A minibinder against pyridoxamine 5'-phosphate oxidase

The binder covered the N-terminal tail of pyridoxamine 5'-phosphate oxidase, the β-strand that follows it and part of a neighbouring strand, a surface rich in acidic side chains.

Target sequence: MSDSPAPERPLEQTVFDEWPDAVRALFDGSSLTSKAGFTASLLSVDTNGHIRTSLLGVGELYAPDSRTLCIALWPLARATRAITQSGRAALSFVCDEAFYQVQLRVKPLASVAGDDSGLVYLIGSIDTAEAQSVRYARLTSGITFELAEEREAVLDRWERQIEHLKQAAAGASRLDV

The 74-residue starting design: GFSKSEQAQIQAIIDRQISIAERFPSDLTPDSVIKAPAKAELDSGKRVYVQVDMYLEDGEIKIAVKVEQLPPNQ

Predicted structure:
Amino acid sequence: MSDSPAPERPLEQTVFDEWPDAVRALFDGSSLTSKAGFTASLLSVDTNGHIRTSLLGVGELYAPDSRTLCIALWPLARATRAITQSGRAALSFVCDEAFYQVQLRVKPLASVAGDDSGLVYLIGSIDTAEAQSVRYARLTSGITFELAEEREAVLDRWERQIEHLKQAAAGASRLDV
Amino acid sequence: GFSKSEQAQIQAIIDRQISIAERFPSDLTPDSVIKAPAKAELDSGKRVYVQVDMYLEDGEIKIAVKVEQLPPNQ
Repeated sequence: MSDSPAPERPLEQTVFDEWPDAVRALFDGSSLTSKAGFTASLLSVDTNGHIRTSLLGVGELYAPDSRTLCIALWPLARATRAITQSGRAALSFVCDEAFYQVQLRVKPLASVAGDDSGLVYLIGSIDTAEAQSVRYARLTSGITFELAEEREAVLDRWERQIEHLKQAAAGASRLDV
Repeated sequence: GFSKSEQAQIQAIIDRQISIAERFPSDLTPDSVIKAPAKAELDSGKRVYVQVDMYLEDGEIKIAVKVEQLPPNQ
């Protein structure tokens, strides 16, 4: 162990097992309108060993605490089956000019009574996580999109999905002894 | 300064951050550094920032540690 400062290097990798404040704020279930263009990639491995990537928006992701991420998925999506079987997923995205990759241990999350969305909810805990950047370049954005038709209807649906995720997460916390 | 009790708690945080950084040793190259930061509150109420940096120098893995006391409520 050294008391000297580490040398500057062109590739920096920050590793963590708790959400940085900026990432926690990104997935806090608030301000969905201003975050609407954000995209995260959800990665899963199917039974054939193939890696699959699904794009998620802020209406499908909710971090109830500094180590947890709740995810809403369509029940028949291939990612849903793969993750339910393997218990593992990764999430990648760009935040604060860095490339994030988060490895999750995942289990089912029971929906609350009255939730008629038909979605499958998952709850993941951070296994390992990292953010990468380089000194010689700025990572200005990840994949983004604009809501085109029915923007307000999509945002209203996302608000309801997030509310259901919050309720489901609170229920799971009460049962977790 | 930190008291002996506070130094022991800080050392425990350092050891934890080293363990986290060591999960990634295959990612080290001469051009890279792995940083494992943490914020914590000591039993005394002091808040600290601890950062462990892991890097290669002359083919050897080196660890550097930075410890700072934070203001309250940051």

All structures and binding effects here came from a model, and experiments might show something different.

At the start, the binder's first strand paired with target Leu11, Gln13 and Val15 through backbone hydrogen bonds. Its first helix lay over target Val15 and Thr128, while its second and third strands met the tail. Each step was made on the running best and compared with it.

Step 1, S32G+V33A+Y55M, made predicted affinity fall sharply. In the binder's first strand, Ser32 had rested on target Leu11 and Val33 on target Arg9 and Glu12, while Tyr55 in the second strand had covered target Ala6 and Pro7. The variant could not be placed reliably. Glycine and alanine form strands poorly and may have loosened the pairing, though the lost aromatic ring could also have mattered.

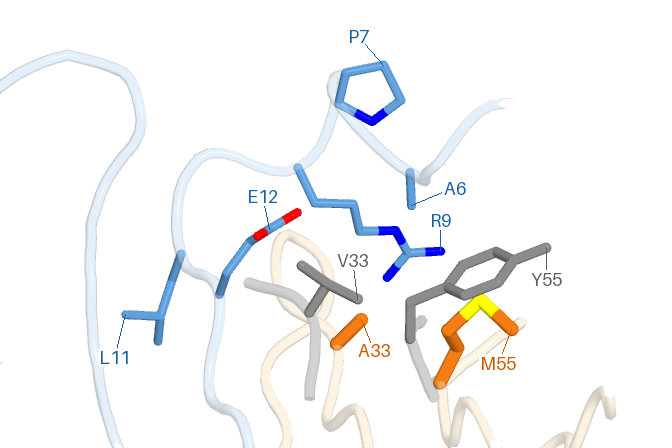
V33A and Y55M near target Ala6, Pro7, Arg9, Leu11 and Glu12, with old side chains gray, new ones orange and target residues blue. Here and below, any dashes link polar atoms that lie close in one sampled model; the text follows the consensus of the predictions, so the two can differ.

In step 2, A21Q left predicted affinity about level. Alanine and glutamine at this first-helix position both only grazed target Val15, so the longer side chain apparently found nothing useful. Binder Ile20 gained a contact with target Asp17, but the substitution was not kept.

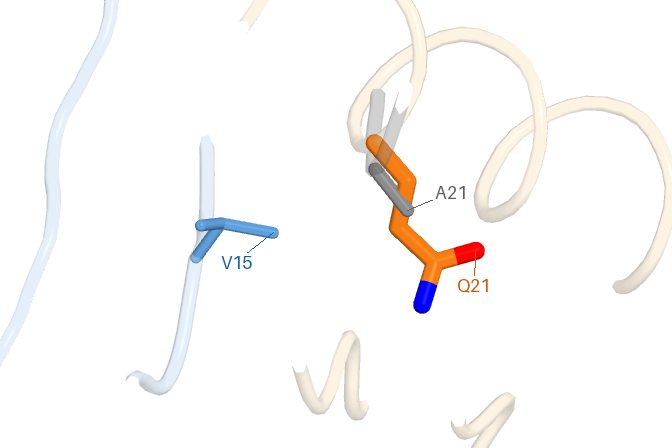
A21Q beside target Val15.

The substitutions of step 3, K35Y+P37T, were predicted to weaken binding. In the binder's first strand, Tyr35 kept the backbone pairing and lay against target Glu12 and Thr14, but lacked the lysine's salt bridge to Glu12. Binder Thr37 only brushed target Thr14, where proline had sat snugly. Either loss could have been responsible.

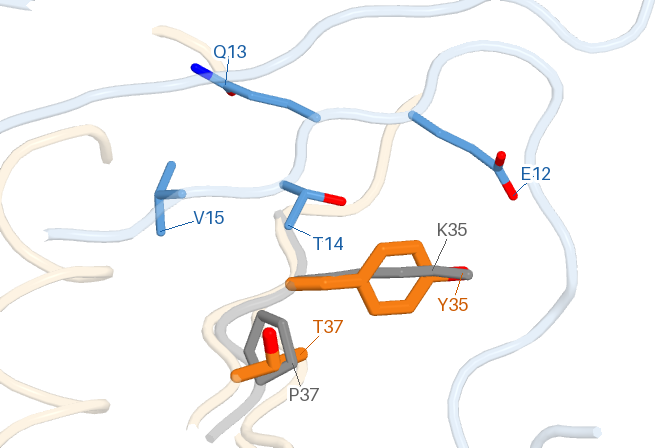
K35Y+P37T along target Glu12 to Val15.

With R16Y+A64F in step 4, the modelled interface was about as good as before. Binder Tyr16, in the first helix, replaced a salt bridge to target Asp17 with a hydrogen bond and packing. On the third strand, binder Phe64 met target Asp3, Ser4 and Pro5, whereas alanine had met Ala6. The two effects may have been small or may have cancelled, and neither substitution was retained.

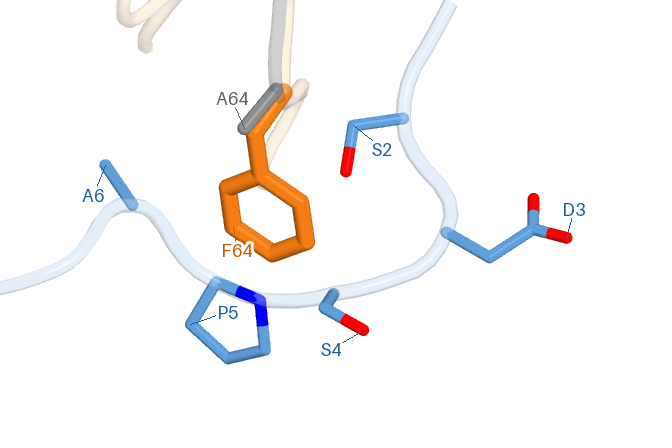
A64F with target Ser2 to Ala6.

Step 5 introduced K35T+L56D+I63N, and the modelled interface deteriorated badly. No dependable bound arrangement emerged. Binder Lys35 had paired with target Glu12, while Leu56 and Ile63, in the second and third strands, had used their backbones to bond to target Arg9 and Ser2. Making those two hydrophobic side chains polar may have unsettled the binder's own fold, on top of the lost positive charge.

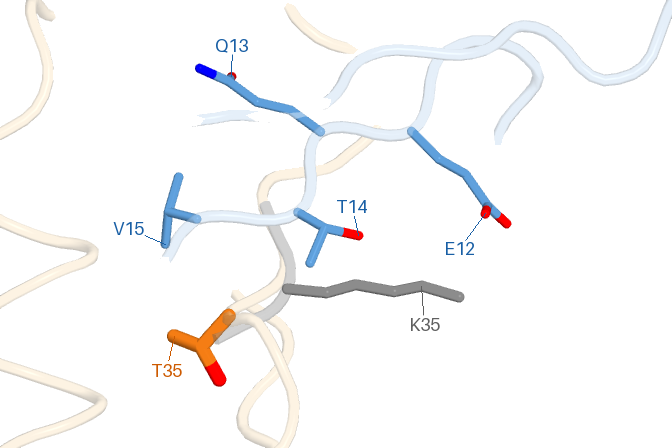
K35T, overlaid on the earlier design's pose, with target Glu12 to Val15.

The variant of step 6, I18V+I20L+P37I, was predicted to bind far more weakly. In the first helix, binder Ile18 had skimmed target Met1 and Ile20 had pressed on target Val15, while binder Pro37 had covered target Thr14. The new side chains were all hydrophobic, which suggested that shape mattered, but the complex was too uncertain to show where.

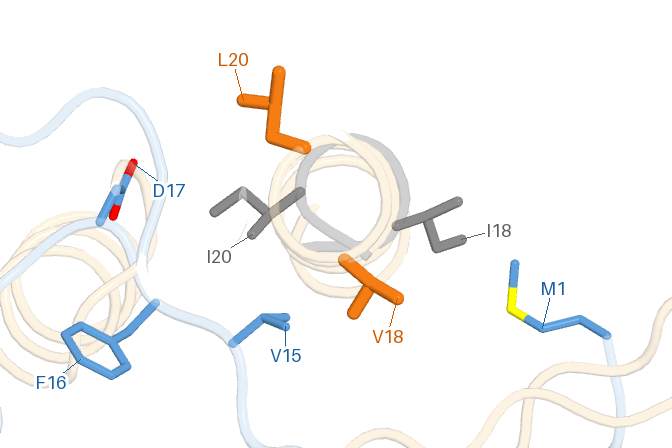
I20L and I18V, overlaid on the earlier design's pose, with target Met1, Val15, Phe16 and Asp17.

After Q17L+P37D in step 7, predicted affinity fell. Binder position 17, in the first helix, had no lasting target contact with either side chain. Binder Asp37 hardly reached target Thr14, and binder Lys35 shifted its packing from target Glu12 to Thr14. Losing the proline's fit and adding a carboxylate near an acidic surface were plausible causes, though P37D was not tested alone.

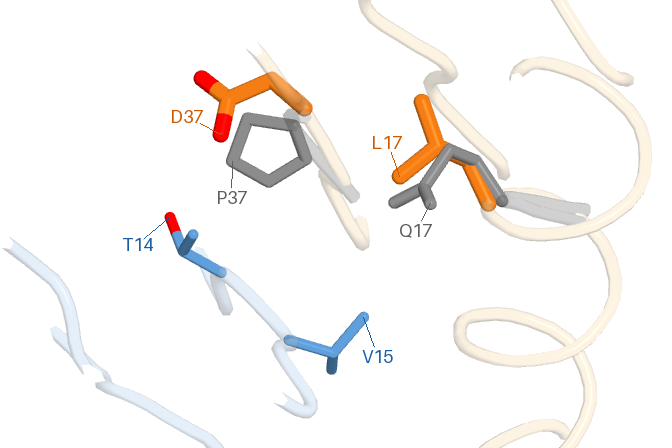
P37D and Q17L with target Thr14 and Val15.

Step 8, R16I+R23V+K39Q, was predicted to weaken binding greatly, and the binder's position became uncertain. Binder Arg16 in the helix and Lys39 in the first strand had formed salt bridges with target Asp17 and Asp21. Binder Arg23, also helical, had bonded to the backbone of target Asp127 and leaned on Thr128. Removing three positive charges probably cost much of the attraction to this acidic site.

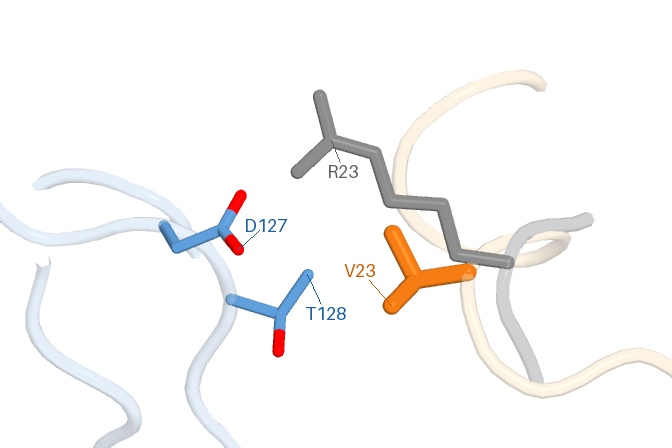
R23V, overlaid on the earlier design's pose, with target Asp127 and Thr128.

With F24L+K35P in step 9, predicted affinity fell steeply, and no trustworthy complex was obtained. Binder Phe24 had reached from the helix across target Val15, Thr128 and Glu130, an area leucine might cover less well. The backbone of binder Lys35 had bonded to target Gln13 and Val15. Proline has no amide hydrogen to donate, so it probably disrupted that pairing as well as removing the charge.

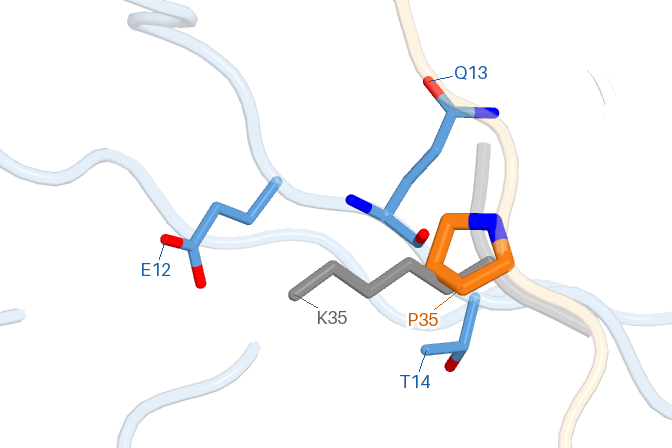
K35P beside target Glu12, Gln13 and Thr14.

Step 10 made the single substitution A38R, and predicted affinity rose. Alanine at this first-strand position had no regular partner on the target, whereas arginine formed salt bridges with target Asp17 and Glu18. Reaching that acidic loop apparently outweighed the nearby like charge of target Arg67. Binder Ile20 also gained contact with target Asp17. This variant replaced the starting design as the running best.

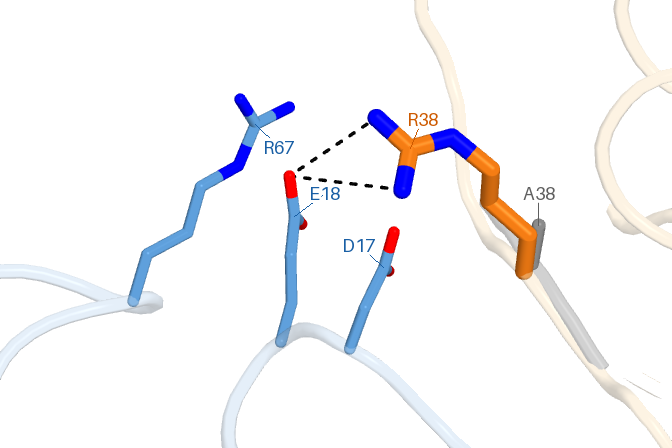
A38R with target Asp17, Glu18 and Arg67.

In step 11, V65T made no appreciable difference to predicted binding. Valine and the similarly shaped threonine both touched the tip of the target's tail only lightly from the third strand. Binder Gln7 and Ile10 lost contact with target Met1 at no evident cost, and the running best stayed as it was.

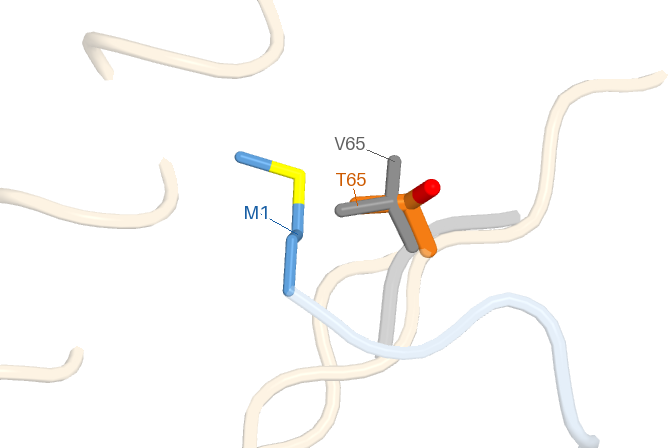
V65T near target Met1.

Step 12 combined E22N+V65T+P71S, and the modelled interface improved. Binder Thr65 now settled against target Met1, while binder positions 22 in the helix and 71 in a loop had no steady target contact before or after. Since V65T alone had been neutral, the gain probably involved the other substitutions or the combination. Removing a negative charge may have helped, but the contacts gave no clear explanation. All three were carried forward.

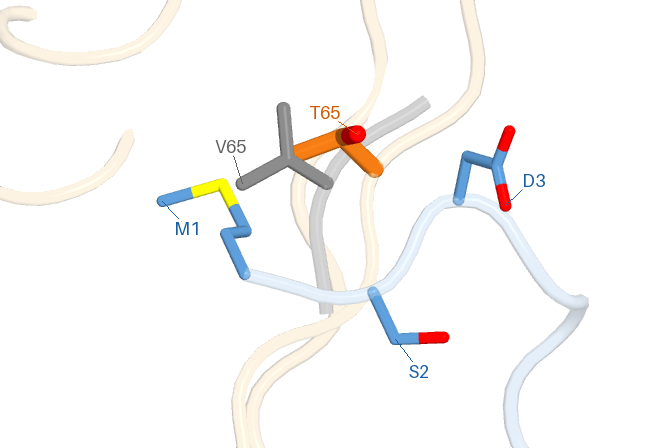
V65T with target Met1, Ser2 and Asp3.

P25K+Q51E, in step 13, was predicted to strengthen binding. Neither binder position 25 in the helix nor 51 in the second strand engaged the target consistently with the old or new residue, so contacts did not explain the result. Replacing a helical proline may have steadied the fold, but that substitution was not isolated. Both joined the running best.

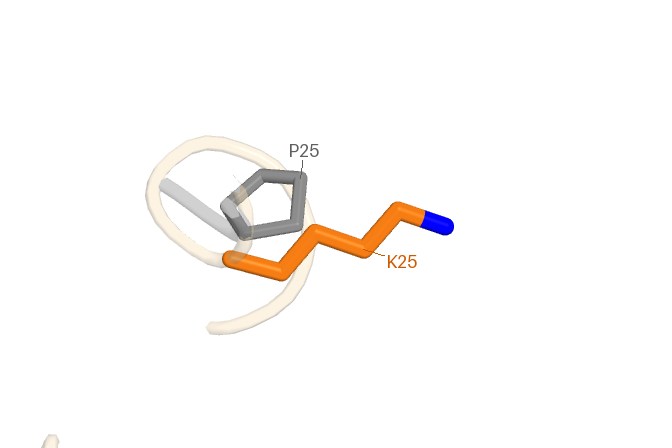
P25K, with no target residue close enough to be drawn.

When step 14 brought in F24R+I34L, the modelled interface deteriorated. Binder Arg24 still lay on target Val15 and Thr128, adding a hydrogen bond to Thr128 and a salt bridge to Glu130. Binder Leu34, in the first strand, kept target Val15 but lost Gln13, and binder Ile20 lost target Phe16. The new polar contacts seemingly did not repay the poorer packing around target Val15.

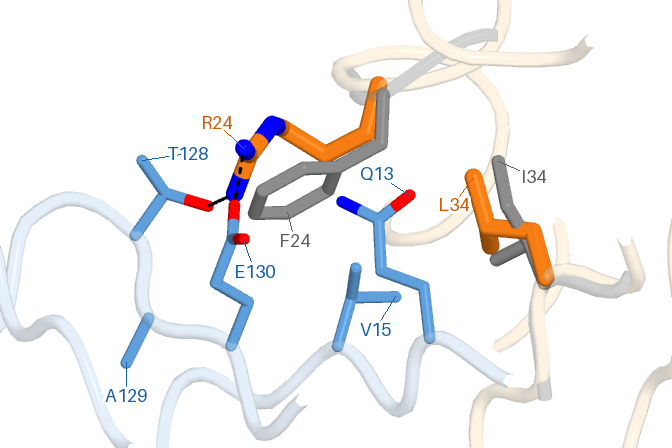
F24R+I34L with target Gln13, Val15, Thr128, Ala129 and Glu130.

The D27K variant of step 15 was predicted to bind more weakly. Binder Asp27, in the helix, had hydrogen-bonded to target Gln13 despite lying near the like charge of target Glu130. Lysine made a salt bridge with Glu130 but gave up that hydrogen bond, and binder Val67 lost contact with target Met1. The original contacts appeared to be worth more than the new charge pair.

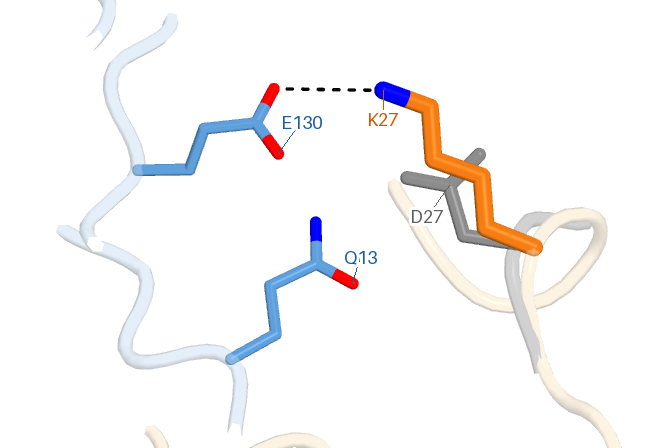
D27K with target Gln13 and Glu130.

The best design overall came from step 13 and carried E22N+P25K+A38R+Q51E+V65T+P71S. It was predicted to bind far more tightly than the start, with a confidently modelled interface.

Final sequence: GFSKSEQAQIQAIIDRQISIANRFKSDLTPDSVIKAPRKAELDSGKRVYVEVDMYLEDGEIKIATKVEQLSPNQ

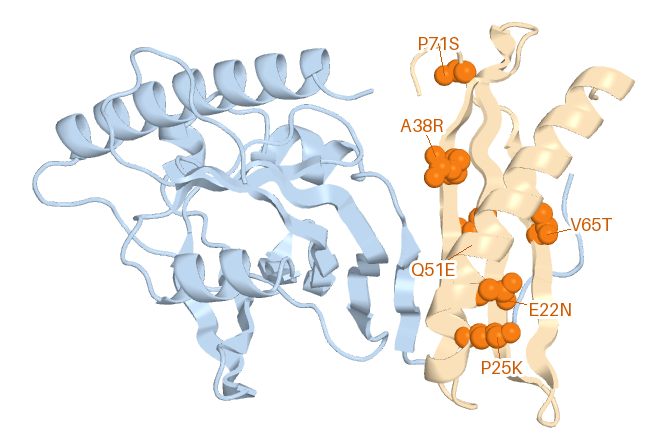
The final complex, with the target pale blue, the binder pale orange and side chains that differ from the start as orange spheres.

The predictions favored a binder whose Asp31, Val33 and Lys35 paired backbone to backbone with the target strand from Leu11 to Val15. Around that pairing they favored long, positive side chains: binder Lys35, Arg38 and Lys39 facing target Glu12, Glu18 and Asp21, and binder Arg23 facing target Asp127. Of these, only Arg38 was tested alone. Binder Arg16 met target Asp17, though tyrosine was tolerated there alongside A64F.

The preferred packing placed hydrophobic binder Ile20, Phe24 and Ile34 around target Val15 and binder Pro37 on target Thr14, with binder Asp27 as a hydrogen-bond partner for target Gln13. Binder Tyr55 covered the target's tail, while binder positions 64 and 65 seemed more permissive. The predictions argued against glycine or proline in the paired stretch, polar replacements for binder Leu56 and Ile63, and removing several positive charges, although each warning came from combined substitutions. They also disfavored adding a salt bridge to target Glu130 at the expense of existing packing or hydrogen bonds.